The target is a TetR family transcriptional regulator from Mycobacterium.

Target sequence: MSNVLDAISTEHRPVIEQELENRNPALFDELRRTEKPTNEQSDAVIDLLSDALMKTFGPDWVPNDYGLKIERAIDAYLETWPIYR

Starting binder sequence: SEEEKLIAQARIASALLNEYIDQRIAEVDEAKGLSDERLAEMEAKMDVIKKAISDFLAEVENNPENFTYDEAKNIFIGLYKAARNVIYEFRRQ

Predicted complex (target, then binder):
């Protein structure tokens, strides 16, 4: 079965998986057993990644290199799984 | 001086965030194929944030003694977050 995370580009998938495992392992497990996310699951992923991004600001008032990876991963997630309302 | 460093950092960061906003509007428009109406709506929301950036920079330039470095940085991060929230709003669709 191809799960929610398998659809995300290989470049961006690791940072999403890492943050999910660290911050919400239950959601990580759900997404690995699901072919398509619900809007609620996708909202939770975006909120989780956005919170992580905000913690990456250094003394130069920009995200560090990891934060830039998170930012692009958020964009990649939403390209893969739009949240239509 | 510390005040000069704060002003210089606020100027650089504000200029970069304005440029970032413009680049991200173009990226979202290209990715989502925004209608003229949706693009104007996104631009209007970002203009509110650009005004807030301008107001922040003016306050730092005119009254640098009113801020610690960390206080100014935290206000700026809030502006960045506001811009990201607009980006998410228009990418979600």
């Amino acid at each position: 079965m191809s799960n929610v995370l398998d659809a995300i580009s290989t470049e961006h998938r690791p940072v999403i998986e890492q943050e999910l495992e660290n911050r919400n392992p239950a959601l990580f497990d759900e997404l690995r057993r699901t072919e398509k996310p619900t809007n609620e699951q996708s909202d939770a992923v975006i909120d989780l990644l956005s919170d992580a991004l905000m913690k990456t600001f250094g003394p130069d008032w920009v995200p560090n290199d990891y934060g830039l990876k998170i930012e692009r991963a958020i964009d990649a997630y939403l390209e893969t799984w739009p949240i239509y309302r | 001086s510390e005040e000069e460093k704060l002003i210089a950092q606020a100027r650089i960061a504000s200029a970069l965030l304005n440029e970032y906003i413009d680049q991200r509007i173009a990226e979202v428009d290209e990715a989502k194929g925004l209608s003229d109406e949706r693009l104007a709506e996104m631009e209007a929301k970002m203009d509110v944030i650009k005004k807030a950036i301008s107001d922040f920079l003016a306050e730092v330039e005119n009254n640098p003694e009113n801020f610690t470095y960390d206080e100014a940085k935290n206000i700026f991060i809030g502006l960045y977050k506001a811009a990201r929230n607009v980006i998410y709003e228009f990418r979600r669709q």

Every structure here is computed, and every effect on binding is judged from those models rather than measured.

Is K73Y+R92Y worth making in the binder? Probably not; binding is predicted to fall sharply. Both positions lie on helix 3. Y73 keeps the lysine's contact with target W61 but moves its hydrogen bond from the backbone of target G58 to that of F57. Y92 gives up the arginine's backbone-to-backbone bond with target I83 and lies against D75, L78 and E79. Binder Y69 also loses its bond to target P59. Disturbed backbone bonds may explain the fall, though neither replacement can be blamed alone. The starting sequence remains the working design.

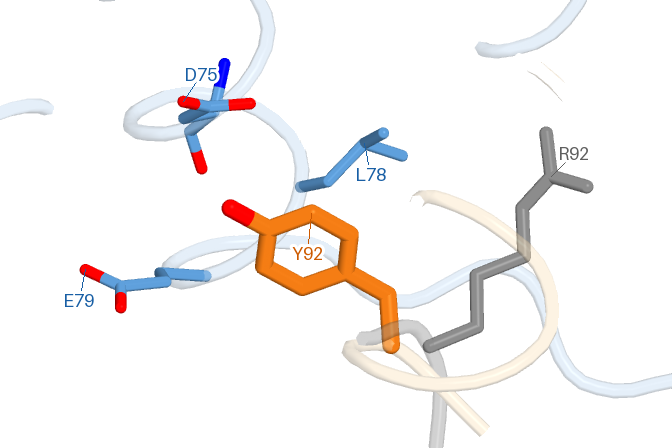
R92Y near target D75, L78 and E79, with the old binder laid onto the new pose, the old side chain gray, the new one orange and target residues blue. Throughout, dashed lines are the polar contacts of just the one model drawn; the text counts only contacts that most of the models share.

Does R84L give the binder better affinity than the working design has? Yes, better affinity is predicted. On helix 3, R84 forms salt bridges with target E71 and D75, whereas leucine drops both and rests against target L53. Binder R92 also gains a salt bridge with target D43. Burying a charge means stripping away its water, a cost that salt bridges do not always repay, so this spot plausibly suits a nonpolar side chain better. R84L joins the working design.

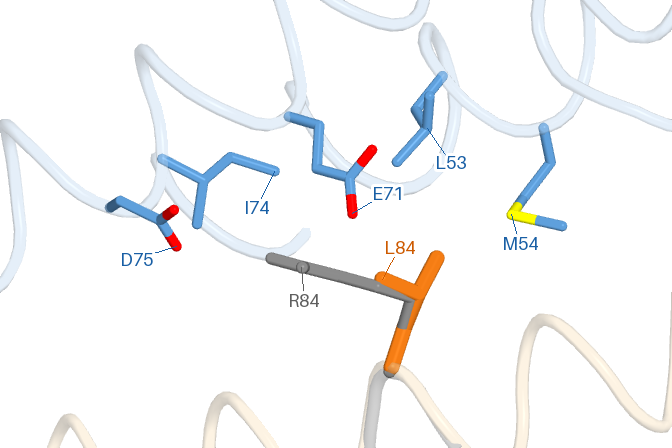
R84L among target L53, M54, E71, I74 and D75.

In your opinion, does F76H push affinity up or down? Neither direction, the models suggest. This helix 3 position lies against target W61 with either ring. Histidine adds a hydrogen bond to the W61 backbone, while binder F56 loses touch with that tryptophan. The gain and loss may cancel, and the working design keeps F76 for this step.

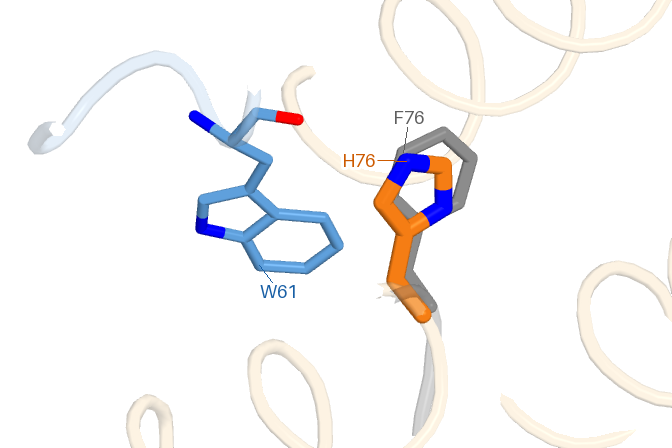
F76H beside target W61.

Would the binder bind better or worse after Y20H+F76H? Better, by prediction. On helix 1, H20 keeps the tyrosine's hydrogen bond to target E71 without pressing against it, and H76 again bonds to the backbone of target W61. Elsewhere, binder K73, Y80 and Y88 gain hydrogen bonds to the target's F57 backbone, E71 side chain and E71 backbone, respectively. Since F76H alone changes little, the benefit seems to come from Y20H or from the pairing, perhaps because a smaller ring lets its neighbors settle around E71. Both replacements are carried forward.

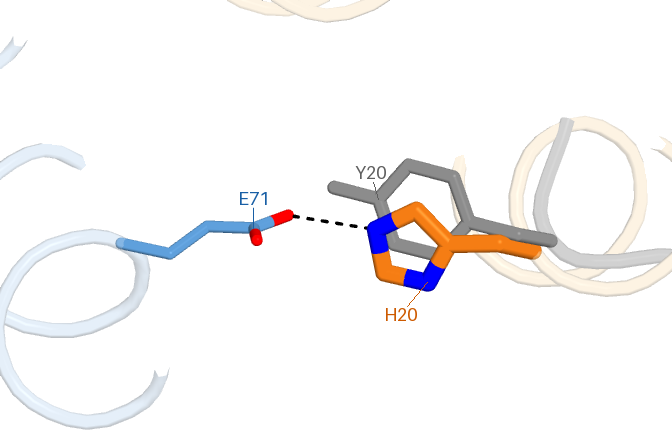
Y20H beside target E71.

What does Q9I do to the binder's affinity? Nothing meaningful; predicted affinity holds steady. Q9, on helix 1, touches target D60 and W61 and hydrogen-bonds to the D60 backbone. Isoleucine keeps the packing but cannot make the bond, which suggests that the bond is worth little or that nonpolar contact makes up for it. Q9 stays.

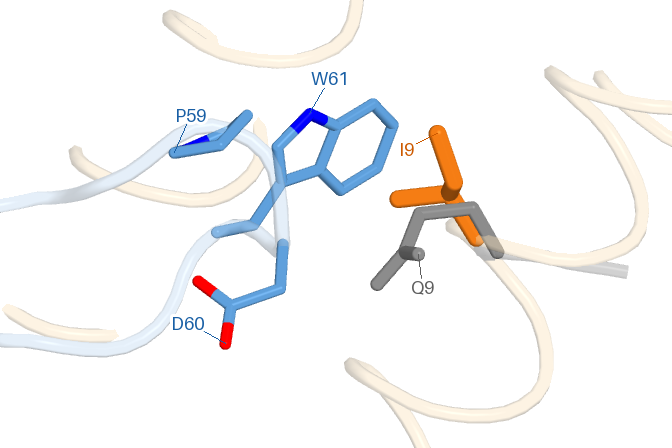
Q9I near target P59, D60 and W61.

Would A72I+L84K be a worthwhile change? Probably not; weaker binding is expected. At position 72 on helix 3, isoleucine touches target W61 as alanine does. K84 leaves the leucine's partners, target L53 and E71, for M54. Binder R24 loses its salt bridge to target E71, and binder Q9 shifts its hydrogen bond from the backbone of target D60 to that of P59. A penalty for restoring charge at 84 would agree with R84L, but added bulk at 72 could also contribute. Neither is kept.

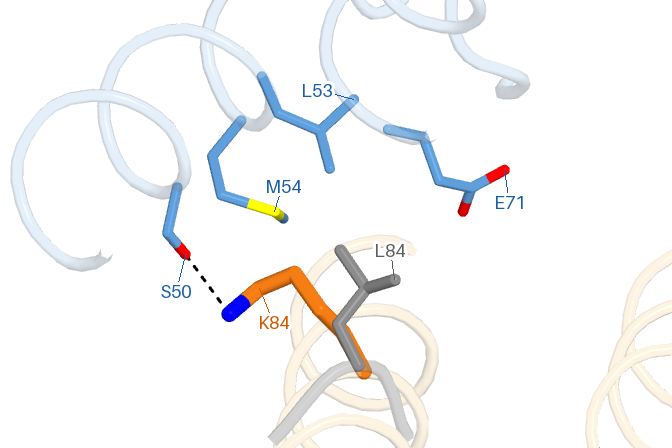
L84K among target S50, L53, M54 and E71.

Does Q93H improve on the affinity of the working design? No, computed affinity is about equal. The binder's last residue, just beyond helix 3, rests on target Y84 as glutamine and only grazes target I83 as histidine. Binder R92 also loses its backbone bond to I83. The tip of the binder seems to tolerate some loosening, and Q93 is retained.

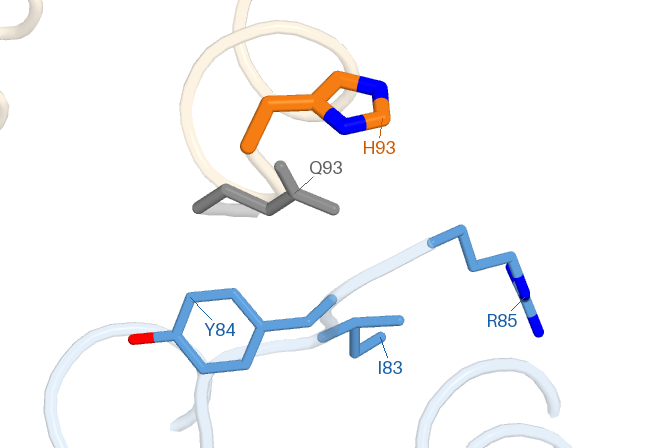
Q93H near target I83, Y84 and R85.

Which way would you expect A10F+Y88N to move affinity? Neither way, according to the prediction. On helix 1, F10 touches target W61 as alanine does. On helix 3, N88 keeps contact with target L78 but loses the tyrosine's contact with I74 and its bond to the E71 backbone. Binder L84 slides from target L53 toward S50. Each replacement may be harmless, or one may offset the other. The working design is unchanged.

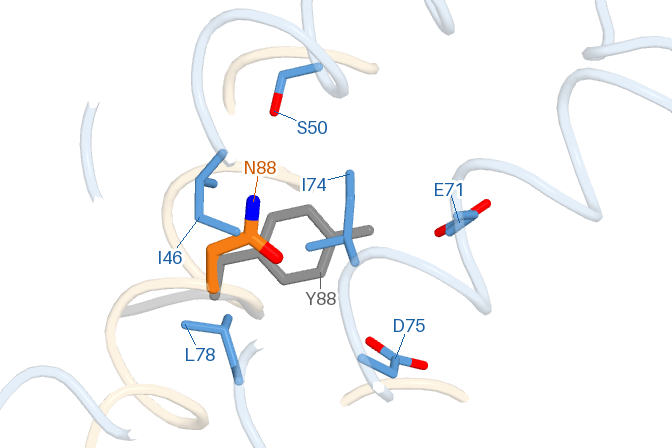
Y88N among target I46, S50, E71, I74, D75 and L78.

Would binding be better or worse with L84V? Worse, in the models. Valine still touches target L53, but exchanges the leucine's contact with E71 for one with M54. Being nonpolar is apparently not enough here. Valine is shorter, branches next to the backbone and is less comfortable in a helix, so leucine's reach and shape probably matter too. L84 stays.

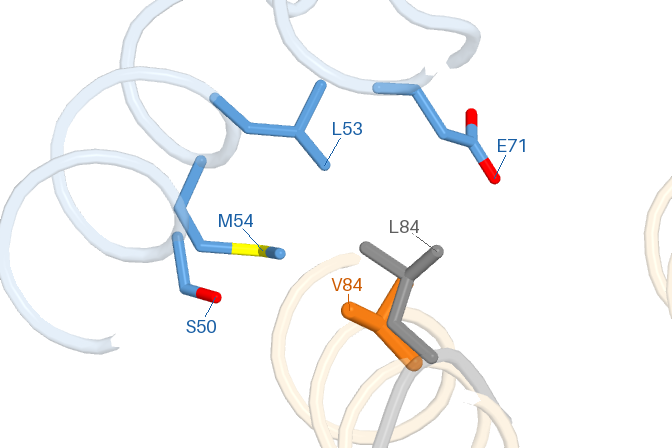
L84V among target S50, L53, M54 and E71.

What effect does E27G+R91Q have on affinity? It is predicted to lower it. Glycine on helix 1 removes the salt bridge from E27 to target R72 and makes no lasting contact of its own. On helix 3, glutamine reduces the salt bridge from R91 to target D75 to a hydrogen bond. Losing both charge pairs is a likely cause, and glycine may also loosen the helix, but their shares cannot be separated. The variant is set aside.

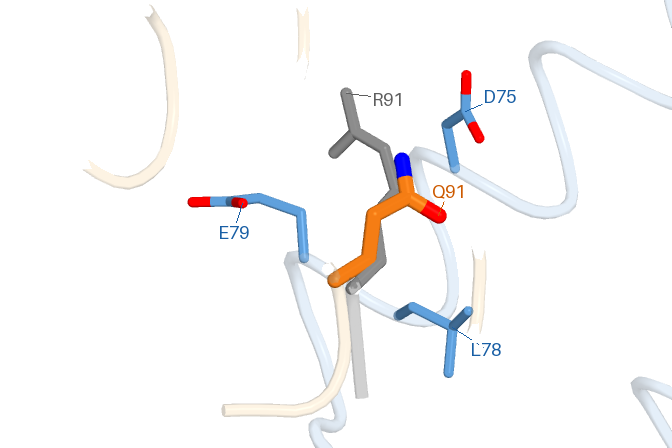
R91Q near target D75, L78 and E79.

Is there anything to gain from R24Y? Probably not; a large loss of binding is predicted. From helix 1, R24 forms salt bridges with target E71 and D75, although it sits near the like charge of target R72. Tyrosine hydrogen-bonds to both acids and touches all three residues, while binder L84 loses target L53 and binder Y88 loses its bond to E71. This acidic pair seems to need a positive partner, for which a bulky neutral ring is a poor substitute. R24 remains.

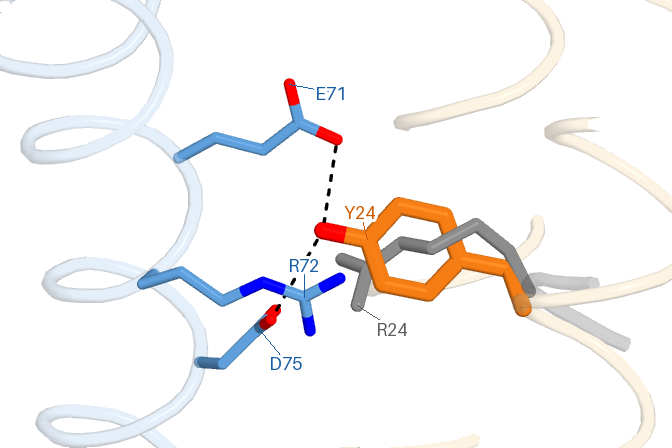
R24Y beside target E71, R72 and D75.

Does I77V+L84V give better affinity than the working design? No, poorer affinity is expected. Both replacements shorten side chains on helix 3. V77 keeps target F57 but no longer reaches M54, and V84 again trades target E71 for M54. L84V alone brings a comparable setback, so the result says little against I77V itself. Neither is adopted.

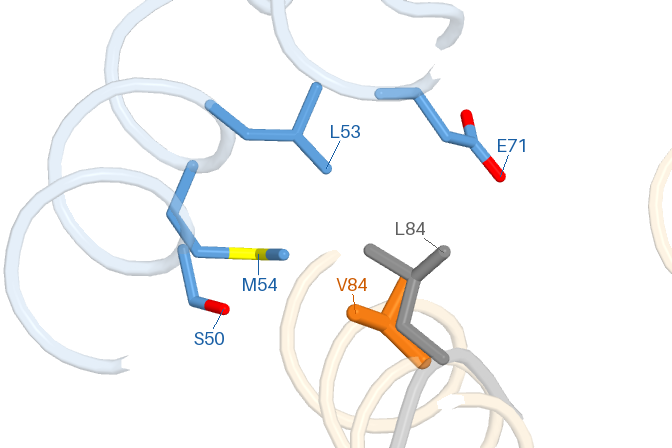
L84V, here made alongside I77V, near target S50, L53, M54 and E71.

Would you say E27W+Y88R sends affinity up or down? Down, and a long way, by prediction. W27 lies against target R72 but cannot form the glutamate's salt bridge. R88 leaves target I74 and L78 to touch I46 and hydrogen-bond with S50, and binder R92 loses its backbone bond to target I83. Breaking a charge pair and bringing a charge to a largely nonpolar patch could both be costly. The working design stands.

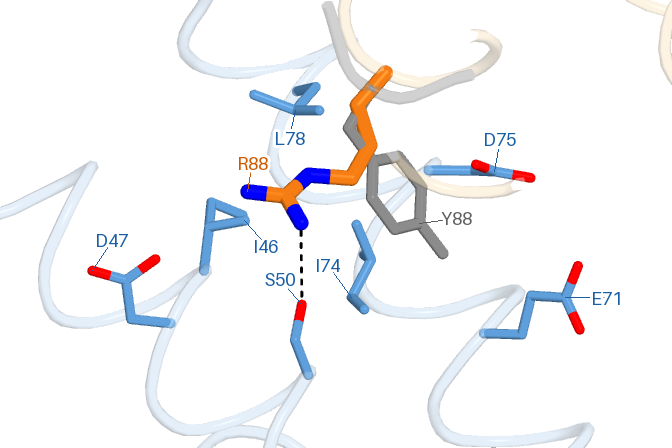
Y88R among target I46, S50, E71, I74 and L78.

Will the binder hold on better or worse after A72G? Neither; modelled binding is similar. Without the alanine's methyl group, position 72 hardly meets target W61, but binder F56 comes back into contact with that ring, perhaps making up the difference. A72 is kept.

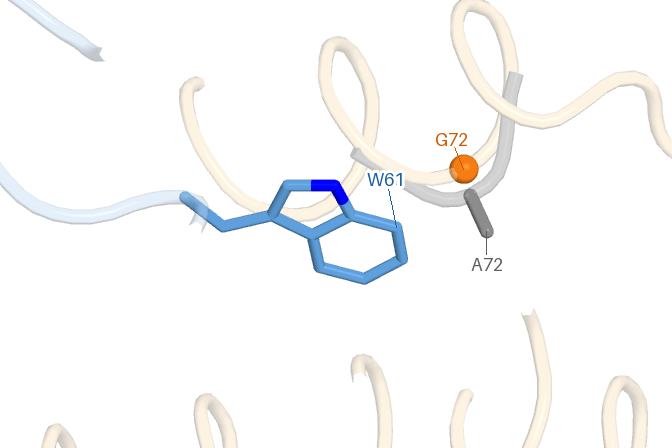
A72G beside target W61.

How does Y69F affect affinity? Not meaningfully, in the prediction. Y69 on helix 3 hydrogen-bonds to target W61 and the backbone of P59. Phenylalanine lacks the hydroxyl and loses both bonds, yet still lies against W61, while binder R91 gains contact with target L78. The ring may matter more than the hydroxyl. Y69 stays.

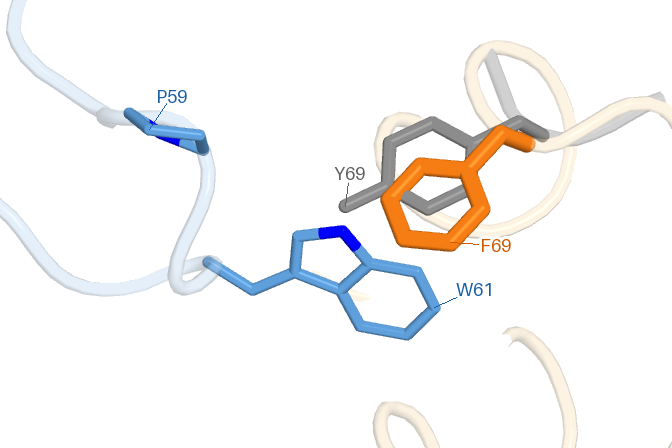
Y69F near target P59 and W61.

Is A72W worth a place in the binder? Probably not; computed binding drops steeply. Tryptophan touches target W61, as alanine does, but binder Y69 and K73 lose their bonds to the backbone of target P59 and F57, and binder R92 loses its salt bridge to target D43. With glycine tolerated and isoleucine part of a weaker variant, the likely reading is that position 72 has little room and a large ring displaces its neighbors. A72 remains.

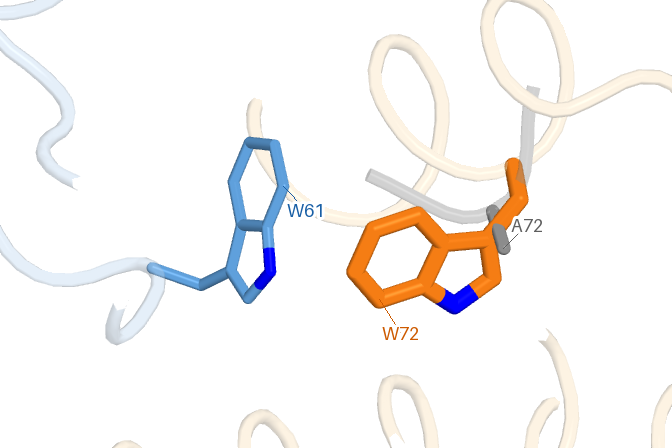
A72W beside target W61.

Does A10L+I77M outdo the working design in affinity? No, the two are predicted to be about equal. L10 still meets target W61, and M77 still covers target M54 and F57, although binder K73 loses its hold on F57 and binder Q9 stops packing against target D60. Both positions seem to accept other nonpolar side chains, at least together. Neither replacement is taken up.

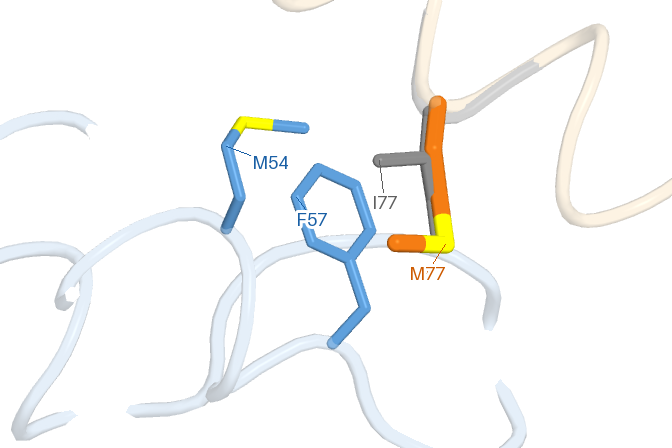
I77M near target M54 and F57.

What is your guess for A13L, affinity up or down? Far down, the models say. A13 on helix 1 sits against target W61. Leucine reaches target D60 as well, but binder Q9 loses both its packing and its hydrogen bond there, and binder K73 loses its bond to the backbone of target F57. The larger side chain probably crowds the target loop, so an added contact need not mean a better fit. A13 is retained.

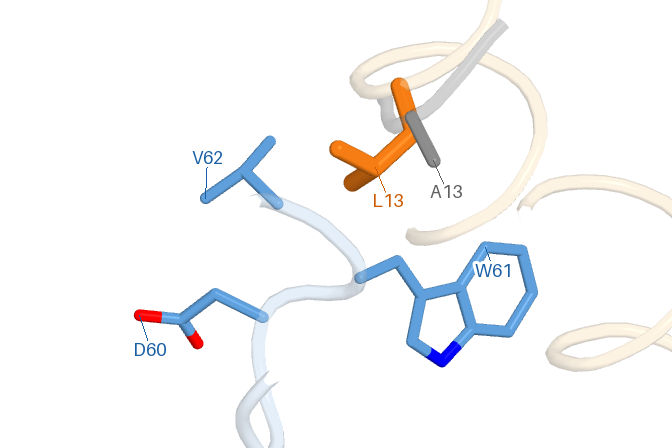
A13L near target D60, W61 and V62.

Would the binder bind better or worse after Y88I+R92A? Better, according to the prediction. I88 gives up the tyrosine's bond to the backbone of target E71, keeps I74 and L78, and adds I46. A92 loses the salt bridge to target D43 but preserves contact with L78 and I83, along with the backbone bond to I83, which needs no long side chain. Binder Y80 now leans on target E71, and binder L84 moves from target L53 to S50. Compact nonpolar residues may seat this end of helix 3 more snugly, though the credit belongs to the pair. Both enter the working design.

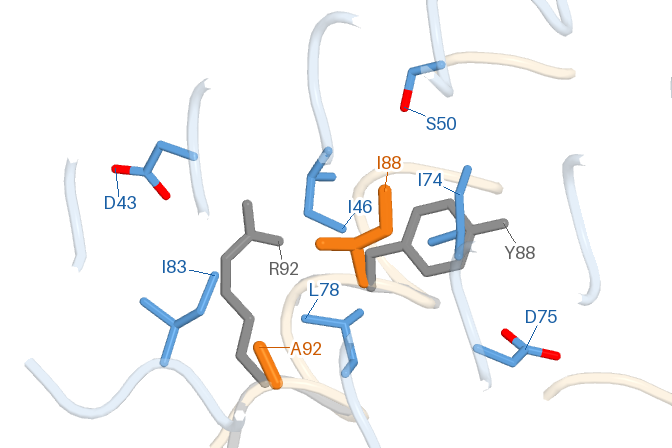
Y88I+R92A among target D43, I46, S50, I74, D75, L78 and I83.

The best design overall carries Y20H+F76H+R84L+Y88I+R92A. It is predicted to bind far better than the starting binder, and its interface is modelled with confidence.

Final binder sequence: SEEEKLIAQARIASALLNEHIDQRIAEVDEAKGLSDERLAEMEAKMDVIKKAISDFLAEVENNPENFTYDEAKNIHIGLYKAALNVIIEFRAQ

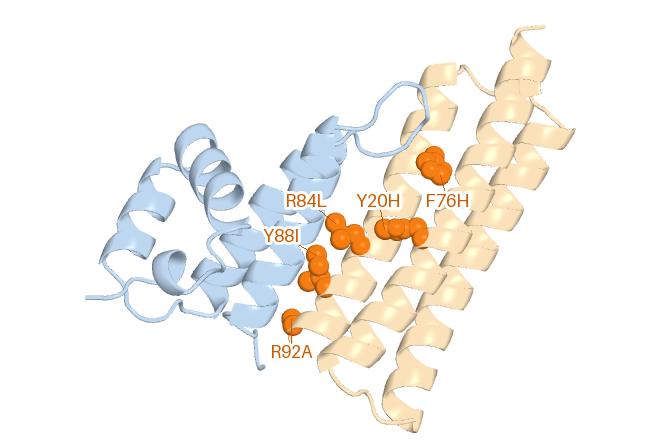
The whole final complex, with the target pale blue, the binder pale orange and side chains that differ from the start as orange spheres.

The predictions favor a binder that closely surrounds W61 in the target's loop, using binder L6, Q9, A10, A13, Y69, A72, K73 and H76, several of which also hydrogen-bond to the loop's backbone. Positions 13 and 72 should stay small, since leucine at the first and tryptophan at the second each bring a large predicted loss. Positions 9, 10, 69 and 76 are more forgiving.

At the target's charged patch of E71, R72 and D75, the models favor opposite charges at binder R24, E27 and R91, with the clearest evidence for R24, and hydrogen bonds to E71 from binder H20 and Y80. Along the neighboring surface of target I46, S50, M54, I74, L78 and I83, they favor a nonpolar face on binder helix 3: isoleucine or a similar residue at 77, leucine at 84, and isoleucine at 88 paired with alanine at 92. The changes to avoid are crowding the W61 loop, removing the charges that face the charged patch, shortening 84 to valine and, probably, placing a positive charge at 84 or 88.